Engineer: The target is a MaoC-like domain-containing protein from Planococcaceae.

Target sequence: MIELPTIIKNPIAPIDLVKYSGASGDFNEIHTVPAVAQSQGLSGIIVHGMFVMGWAAAAIEEWFPNQQLKSLSVRFQAVTHTETVLKITGTMLTENEGEVWIEDNQGNSKLKGAFVLKDSQK

Starting minibinder: DKLIFTFKVDGKITVRYRFDKEEGKFYKLSDGNPELPDSSFALILQAFSKNFNTSEDSDVSLEIEDE

Modelled complex:
Amino acid sequence: MIELPTIIKNPIAPIDLVKYSGASGDFNEIHTVPAVAQSQGLSGIIVHGMFVMGWAAAAIEEWFPNQQLKSLSVRFQAVTHTETVLKITGTMLTENEGEVWIEDNQGNSKLKGAFVLKDSQK
Amino acid sequence: DKLIFTFKVDGKITVRYRFDKEEGKFYKLSDGNPELPDSSFALILQAFSKNFNTSEDSDVSLEIEDE
């Protein structure tokens, strides 16, 4: 089992969620309108789950810039509010299979995943 | 050279894209046409959130293979 370098991401700002909504077409107002998020019991707007999955994928590319991702499977654990610092960690289980986690500074898990890298021989 | 991206939610295929490496563009396989920005892998995932419902209880997977 090999531990991968920890990646710390800059906090996600509300403008990043506006940009992501435009790029993805996901205009659910819980991501951009605080009053709507609060009406649903959240303390403020929340990051799209797929945005966080995208950061897991980007971390794998950073760890392995010369290999291609074959698969990534994730389970979302908790919502992420804006201005949250996220820490991405991972381990390799085999030469091409690994795990990835995303947590906030308080140790709350946001995402857990497993990935497979493409066999470089072919 | 072309890659096939297959997204699944809870084991069911939700959407598939063809990525054309020479153009840097994605084509949705069911209807052939939204173009996505030429961008990092992380931005590829941005394009899919509209097409499926994710929650704390959902498993989401992505498989990438050569066409």
């Amino acid at each position: 089992m090999i531990e991968l370098p920890t990646i710390i991401k800059n906090p996600i700002a509300p403008i990043d969620l506006v940009k992501y909504s435009g790029a993805s077409g996901d205009f659910n107002e819980i991501h951009t309108v605080p009053a709507v998020a609060q009406s649903q019991g959240l303390s403020g707007i929340i990051v799209h789950g797929m945005f966080v999955m995208g950061w897991a994928a980007a971390a794998i590319e950073e760890w392995f810039p010369n290999q291609q991702l074959k698969s990534l499977s994730v389970r979302f654990q908790a919502v992420t509010h804006t201005e949250t610092v996220l820490k991405i960690t991972g381990t390799m289980l085999t030469e091409n299979e690994g795990e990835v986690w995303i947590e906030d500074n308080q140790g709350n898990s946001k995402l857990k995943g497993a990935f497979v890298l493409k066999d470089s021989q072919k | 050279d072309k890659l096939i991206f297959t997204f699944k939610v809870d084991g069911k295929i939700t959407v598939r894209y063809r990525f054309d490496k020479e153009e840097g563009k994605f084509y949705k396989l069911s209807d052939g046409n939204p173009e996505l920005p030429d961008s990092s892998f992380a931005l590829i995932l941005q394009a899919f959130s509209k097409n499926f419902n994710t929650s704390e209880d959902s498993d989401v997977s992505l498989e990438i293979e050569d066409e």

Analyst: All structures and binding changes here are computed predictions, unconfirmed by measurement.

Engineer: Binder loop residue Ser55 grazes target Phe76. Will S55R let the binder engage the target more strongly?

Analyst: No, the prediction is about as strongly, so the starting design remains the current lead. The variant's pose is uncertain, leaving arginine's contacts unknown.

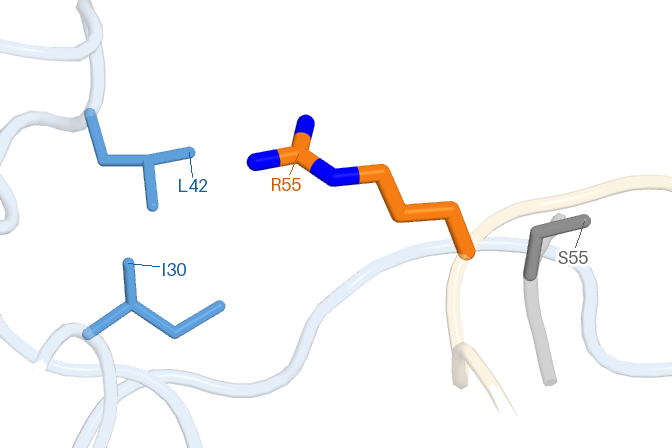
S55R near target Ile30 and Leu42, with the old side chain gray, the new orange and target residues blue. Only one of the repeated predictions is pictured each time, with dashes for its possible hydrogen bonds; the text follows the consensus of the predictions, so the two can differ.

Engineer: Evaluate L45M, E56V and D66N. The binder's helical Leu45 rests on target Met50, Glu56 brushes target Phe76 through Ala78, and Asp66 forms a salt bridge with target Lys118.

Analyst: The variant is predicted to match the current lead, which stays. Met45 packs against target Met53 and Gly54, and Val56 against target Gln77 and Ala78, perhaps offsetting the lost salt bridge.

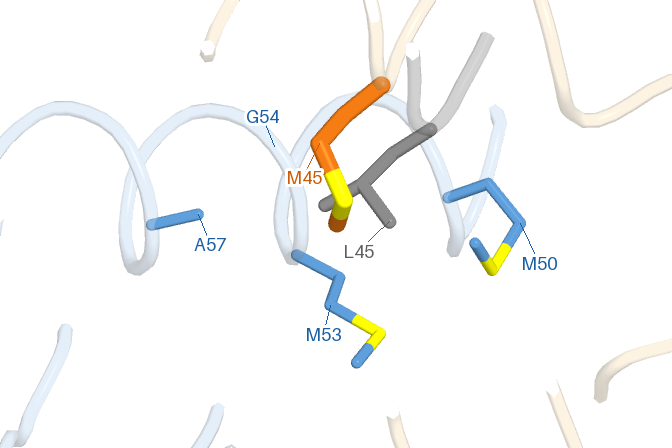
L45M beside target Met50, Met53, Gly54 and Ala57.

Engineer: Is the P37I, S58T, D59T variant stronger or weaker? Binder Pro37, in a loop, has no lasting contact. On the binder's fourth strand, Ser58 skims target Val74 through Phe76, and Asp59 pairs with target Arg75.

Analyst: Stronger, by prediction, and it becomes the current lead. The pose shifts: Thr58 gains a backbone hydrogen bond to target Phe76, and binder Phe48 meets target Met50. Ile37 stays unengaged and Thr59 gives up the salt bridge. Threonine favors strands, which may help the pairing, but no swap can be credited alone.

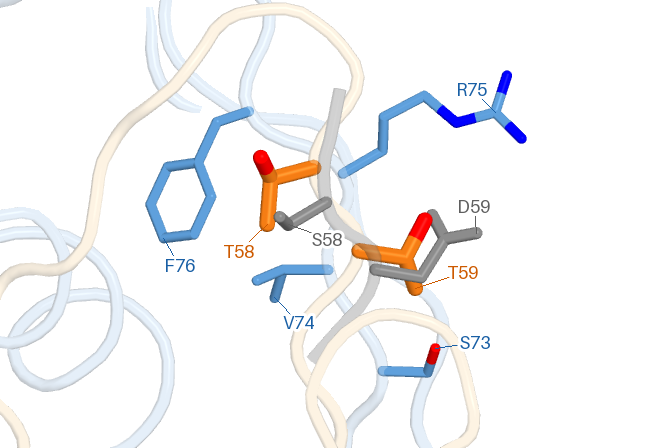
S58T and D59T along target Ser73 through Phe76.

Engineer: On that strand, binder Ser61 lies against target Ser73. Will S61T strengthen engagement?

Analyst: No, predicted binding is about the same, so it isn't kept. Thr61 adds a hydrogen bond to target Ser73, possibly worth little because water competes for both hydroxyls.

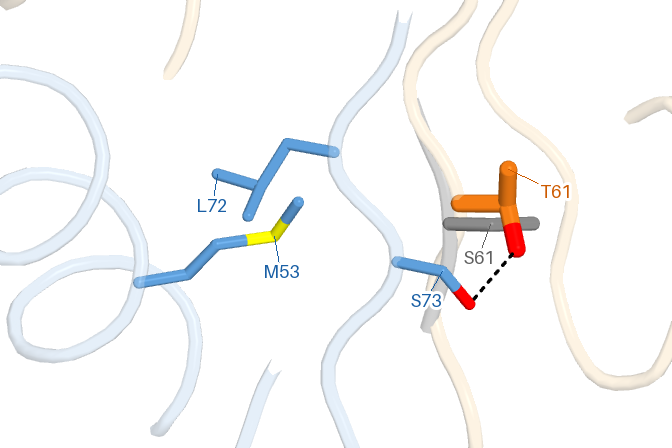
S61T with target Met53, Leu72 and Ser73.

Engineer: Evaluate F48I, L62S and I64W. Binder Phe48 contacts target Met50. Binder Leu62 and Ile64 make backbone hydrogen bonds to target Leu72 and Lys70, and Ile64 also leans on target Leu69.

Analyst: It is predicted to fall far below the current lead and is dropped. No reliable pose emerges. Shrinking hydrophobic side chains while adding a bulky tryptophan may disrupt the packing behind the paired strand.

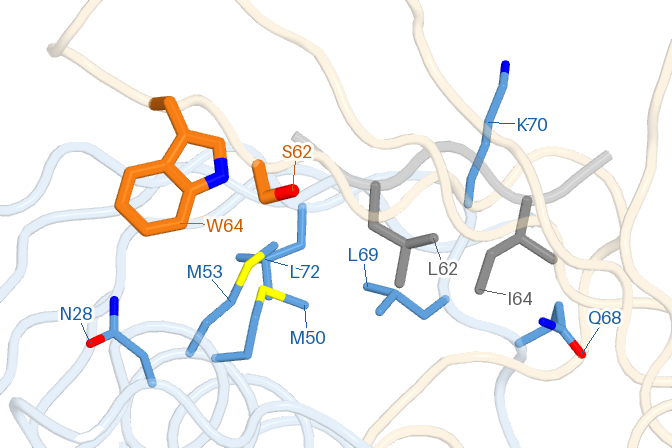
I64W and L62S, overlaid on the earlier pose, near target Leu69, Lys70 and Leu72.

Engineer: Stronger or weaker with A47P, D57V and E63P? Binder Ala47 has no steady partner, Asp57 bonds to the backbone of target Phe76, and Glu63 grazes target Lys70 and Ser71.

Analyst: Much weaker in the prediction, and discarded. The binder has no dependable placement. Proline lacks a backbone NH, so it could distort both the helix and the strand.

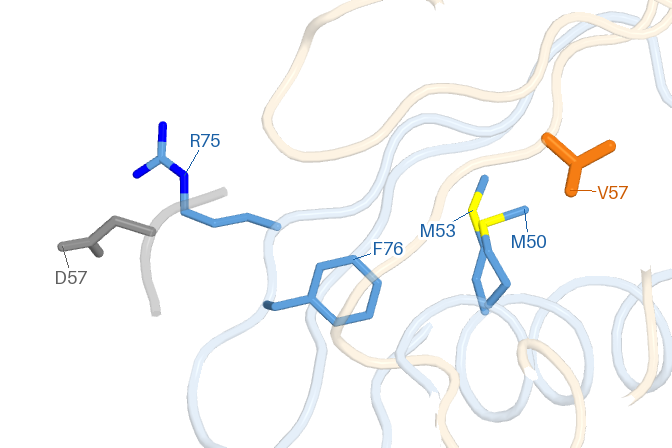
D57V, overlaid on the earlier pose, near target Arg75 and Phe76.

Engineer: Binder Ala47 and Lys50 in the helix, and Asn53 in the following loop, lack stable contacts. Will A47H, K50M and N53A tighten binding?

Analyst: No, it is expected to stay level, and the current lead stands. Only Met50 on the binder reaches the target, brushing Asp26, so little changes at the interface.

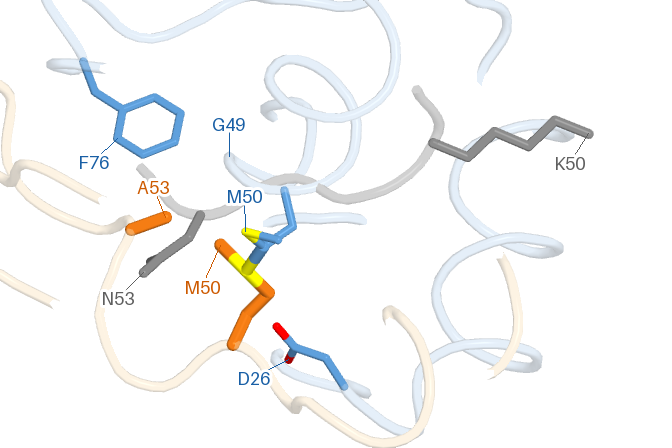
K50M and N53A with target Asp26, Gly49, Met50 and Phe76.

Engineer: Evaluate S49T. The binder's helical Ser49 currently has no lasting contact.

Analyst: It probably matches the current lead in predicted binding and isn't adopted. Thr49 hydrogen-bonds to target Tyr20 and packs on target Met50; why that brings no gain is unclear.

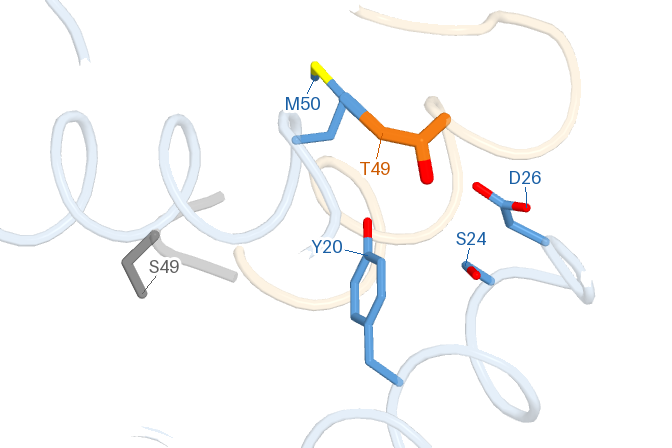
S49T among target Tyr20, Ser24, Asp26 and Met50.

Engineer: Is N53D, at that unengaged binder loop position, stronger or weaker?

Analyst: Neither; it is modelled as on par and left out. The pose shifts and binder Ser49 meets target Asp26, but Asp53 finds no partner, which may explain why its charge matters little.

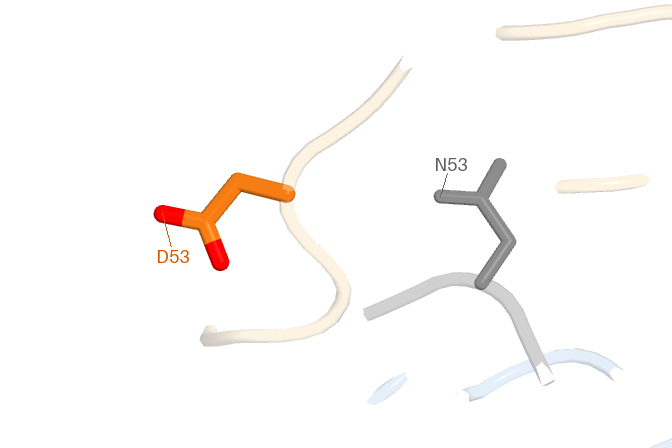
N53D, with no target residue close enough to draw.

Engineer: Will F48W, S61Q and I64L improve engagement? These binder residues rest, respectively, on target Met50, Ser73, and Leu69 with Lys70.

Analyst: No, predicted binding weakens, so they go. In a shifted pose, Trp48 and Gln61 keep their partners and binder Ser49 meets target Asp26. Leu64 retains its backbone bond but loses its packing, a possible cause.

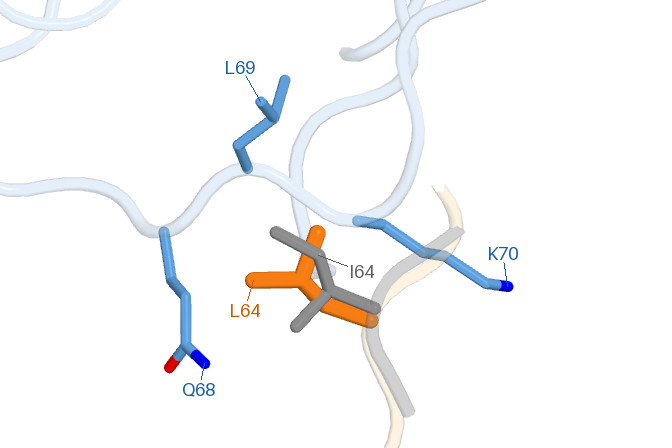
I64L beside target Gln68, Leu69 and Lys70.

Engineer: Evaluate L3Y, Q46Y and K50H. Leu3, on the binder's first strand, skims target Gln68, while binder Gln46 and Lys50 have no steady contacts.

Analyst: It is predicted to underperform the current lead and is set aside. Tyr3 hydrogen-bonds to target Gln68, Tyr46 rests on target Ala23, and His50 brushes target Gly25. The pose moves, perhaps to accommodate the rings, but the contacts don't explain the decline.

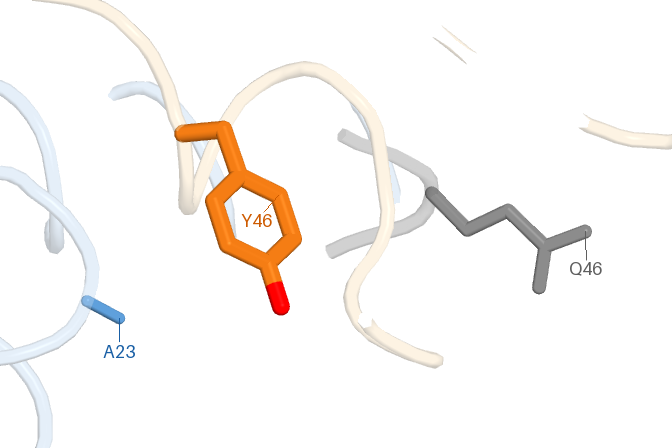
Q46Y next to target Ala23.

Engineer: Phe7, also on the binder's first strand, packs against target Met50. Is F7Q stronger or weaker?

Analyst: Weaker, as computed, so phenylalanine stays. The new pose is uncertain. A polar amide is probably a poor substitute for a ring against methionine, and the binder's own core may suffer too.

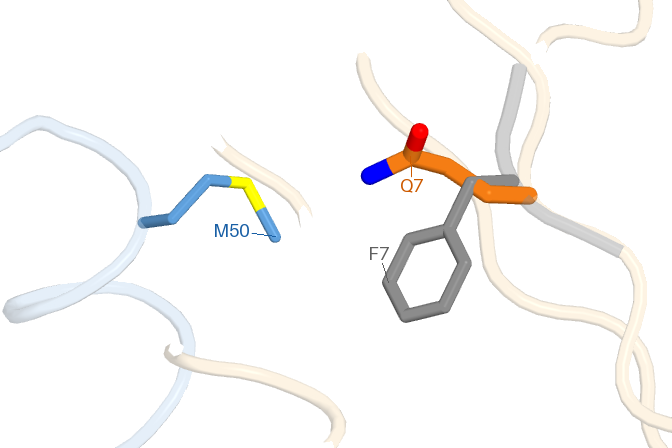
F7Q near target Met50.

Engineer: Will I44L, V60N and L62A strengthen binding? Binder Ile44 has no steady contact. Binder Val60 sits against target Met50, Met53 and Phe76, and Val60 and Leu62 bond to the backbones of target Val74 and Leu72.

Analyst: No, it is predicted to be far weaker and is rejected. No trustworthy pose is found. Asparagine would put a polar group on a greasy patch, and alanine may leave a cavity, though neither effect is isolated.

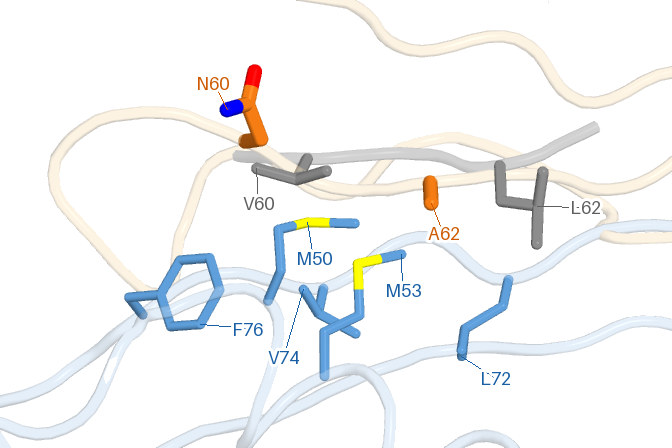
V60N and L62A, overlaid on the earlier pose, with target Met50, Met53, Leu72, Val74 and Phe76.

Engineer: Evaluate L45H, E56P and S61T. Binder Leu45 now lacks a steady contact, Glu56 lies on target Gln77, and Ser61 on target Ser73.

Analyst: It is predicted to outperform the current lead and replaces it. The pose shifts, His45 packs against target Tyr20, and binder Thr54 reaches target Gly49. Pro56 keeps its contact and may stiffen the loop. Thr61 again hydrogen-bonds to target Ser73, but it was neutral alone, so the other swaps or the combination likely matter.

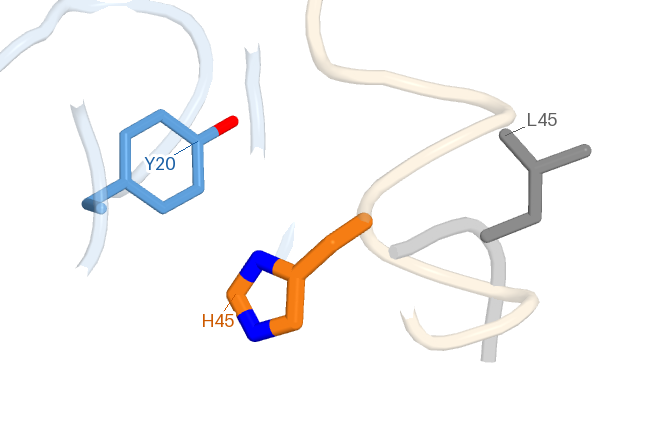
L45H beside target Tyr20.

Engineer: Stronger or weaker with S49V, F52Y and T54F? Binder Ser49 grazes target Ser24. In the binder's loop, Phe52 touches target Met50, and Thr54 touches target Gly49, Met50 and Phe76.

Analyst: Weaker by prediction, so none is kept. Val49 only skims the surface, Tyr52 disengages, and Phe54 retains target Gly49 and Phe76. Both loop positions lose target Met50, suggesting that hydrophobic cover matters.

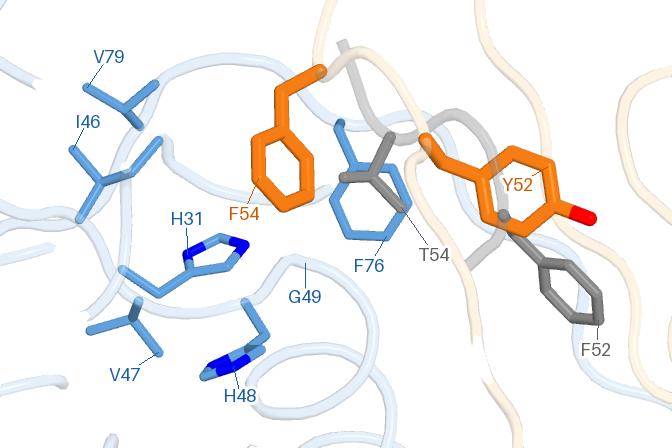
T54F and F52Y near target His48, Gly49 and Phe76.

Engineer: Will D57P, E63P and I64L help engagement? Binder Asp57 bonds to target Arg75 and the Phe76 backbone, Glu63 brushes target Lys70 and Ser71, and Ile64 packs on target Leu69 while bonding to the Lys70 backbone.

Analyst: No, computed binding is much weaker, and the current lead holds. The pose is unresolved. Prolines probably disrupt strand pairing, and removing aspartate forfeits a salt bridge. Both variants containing E63P fare badly, though it never appears alone.

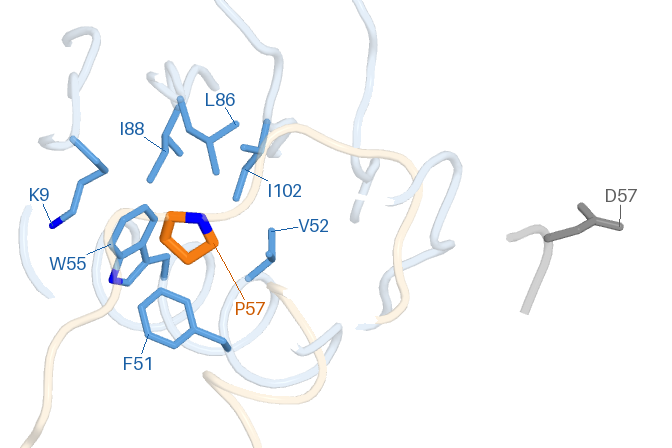
D57P, overlaid on the earlier pose, with target Phe51, Val52 and Trp55 among the residues drawn.

Engineer: Evaluate S49N, T59L and T61Y. Binder Ser49 skims target Ser24, Thr59 skims target Ser73 through Arg75, and Thr61 hydrogen-bonds to target Ser73.

Analyst: It is expected to underperform the current lead and isn't retained. Asn49 has no stable partner, Leu59 packs on target Arg75, Tyr61 covers target Ser71 and Ser73, and binder Asp57 gains a backbone hydrogen bond to target Arg75. The Thr61 hydrogen bond disappears, but it added little earlier, so the contacts leave the drop unexplained.

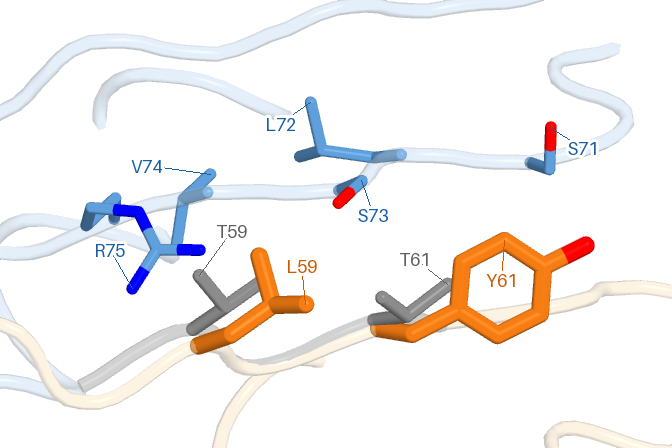
T61Y and T59L along target Ser71 through Arg75.

Engineer: The binder's helical Gln46 has no lasting contact. Is Q46A stronger or weaker?

Analyst: Much stronger in the prediction, making it the current lead. Ala46 nestles against target Tyr20 and Ser24. Binder His45 now hydrogen-bonds to the backbone of target Met50 and Gly54 and packs on target Met53, although binder Val60 loses target Met50. A small, helix-favoring residue probably lets the helix sit closer.

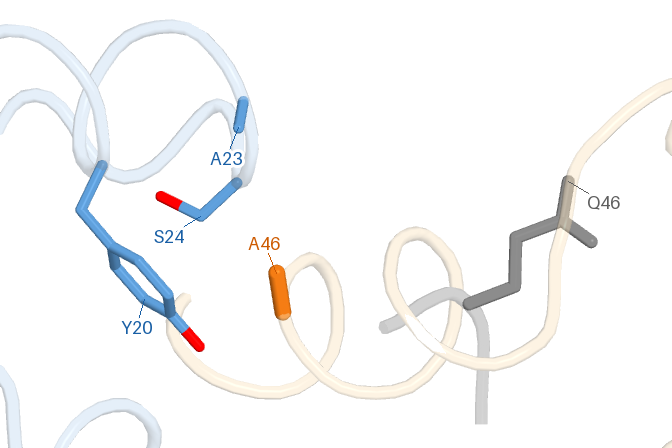
Q46A facing target Tyr20, Ala23 and Ser24.

Engineer: Which design is best overall?

Analyst: That one, predicted to bind far better than the start, with a confidently modelled interface. It carries P37I, L45H, Q46A, E56P, S58T, D59T and S61T.

Final sequence: DKLIFTFKVDGKITVRYRFDKEEGKFYKLSDGNPELIDSSFALIHAAFSKNFNTSPDTTVTLEIEDE

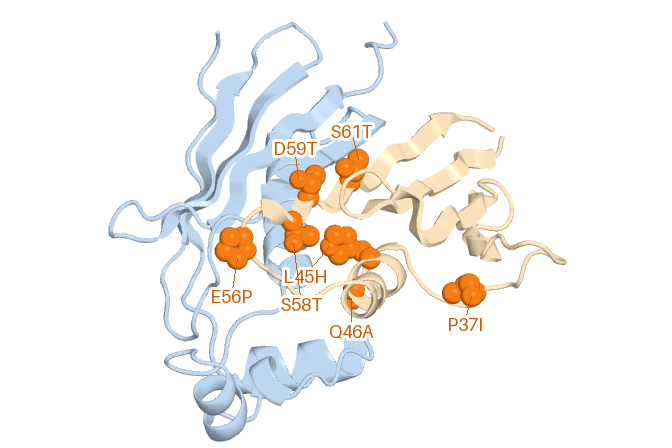
The final complex, with the target pale blue, the binder pale orange and changed side chains as orange spheres.

Engineer: What does this target want from a binder?

Analyst: The predictions favor a strand, binder residues 57 to 64, pairing with the backbone of target Lys70 through Phe76. They favor hydrophobic Val60, Leu62 and Ile64 along it, with Asp57 and Asp66 facing target Arg75 and Lys118.

They also favor covering target Met50 with binder Phe48 and Phe52, retaining Phe7, and keeping compact Thr54 by target Gly49. On the binder's helix, His45 supplies hydrogen bonds, and a small residue at 46, the clearest isolated gain, fits against target Tyr20 and Ser24.

They disfavor prolines in the paired strand or mid-helix, and polar replacements at binder positions 7, 60 and 62, though only F7Q is isolated. Added bulk or an extra hydrogen bond does not reliably improve predicted binding.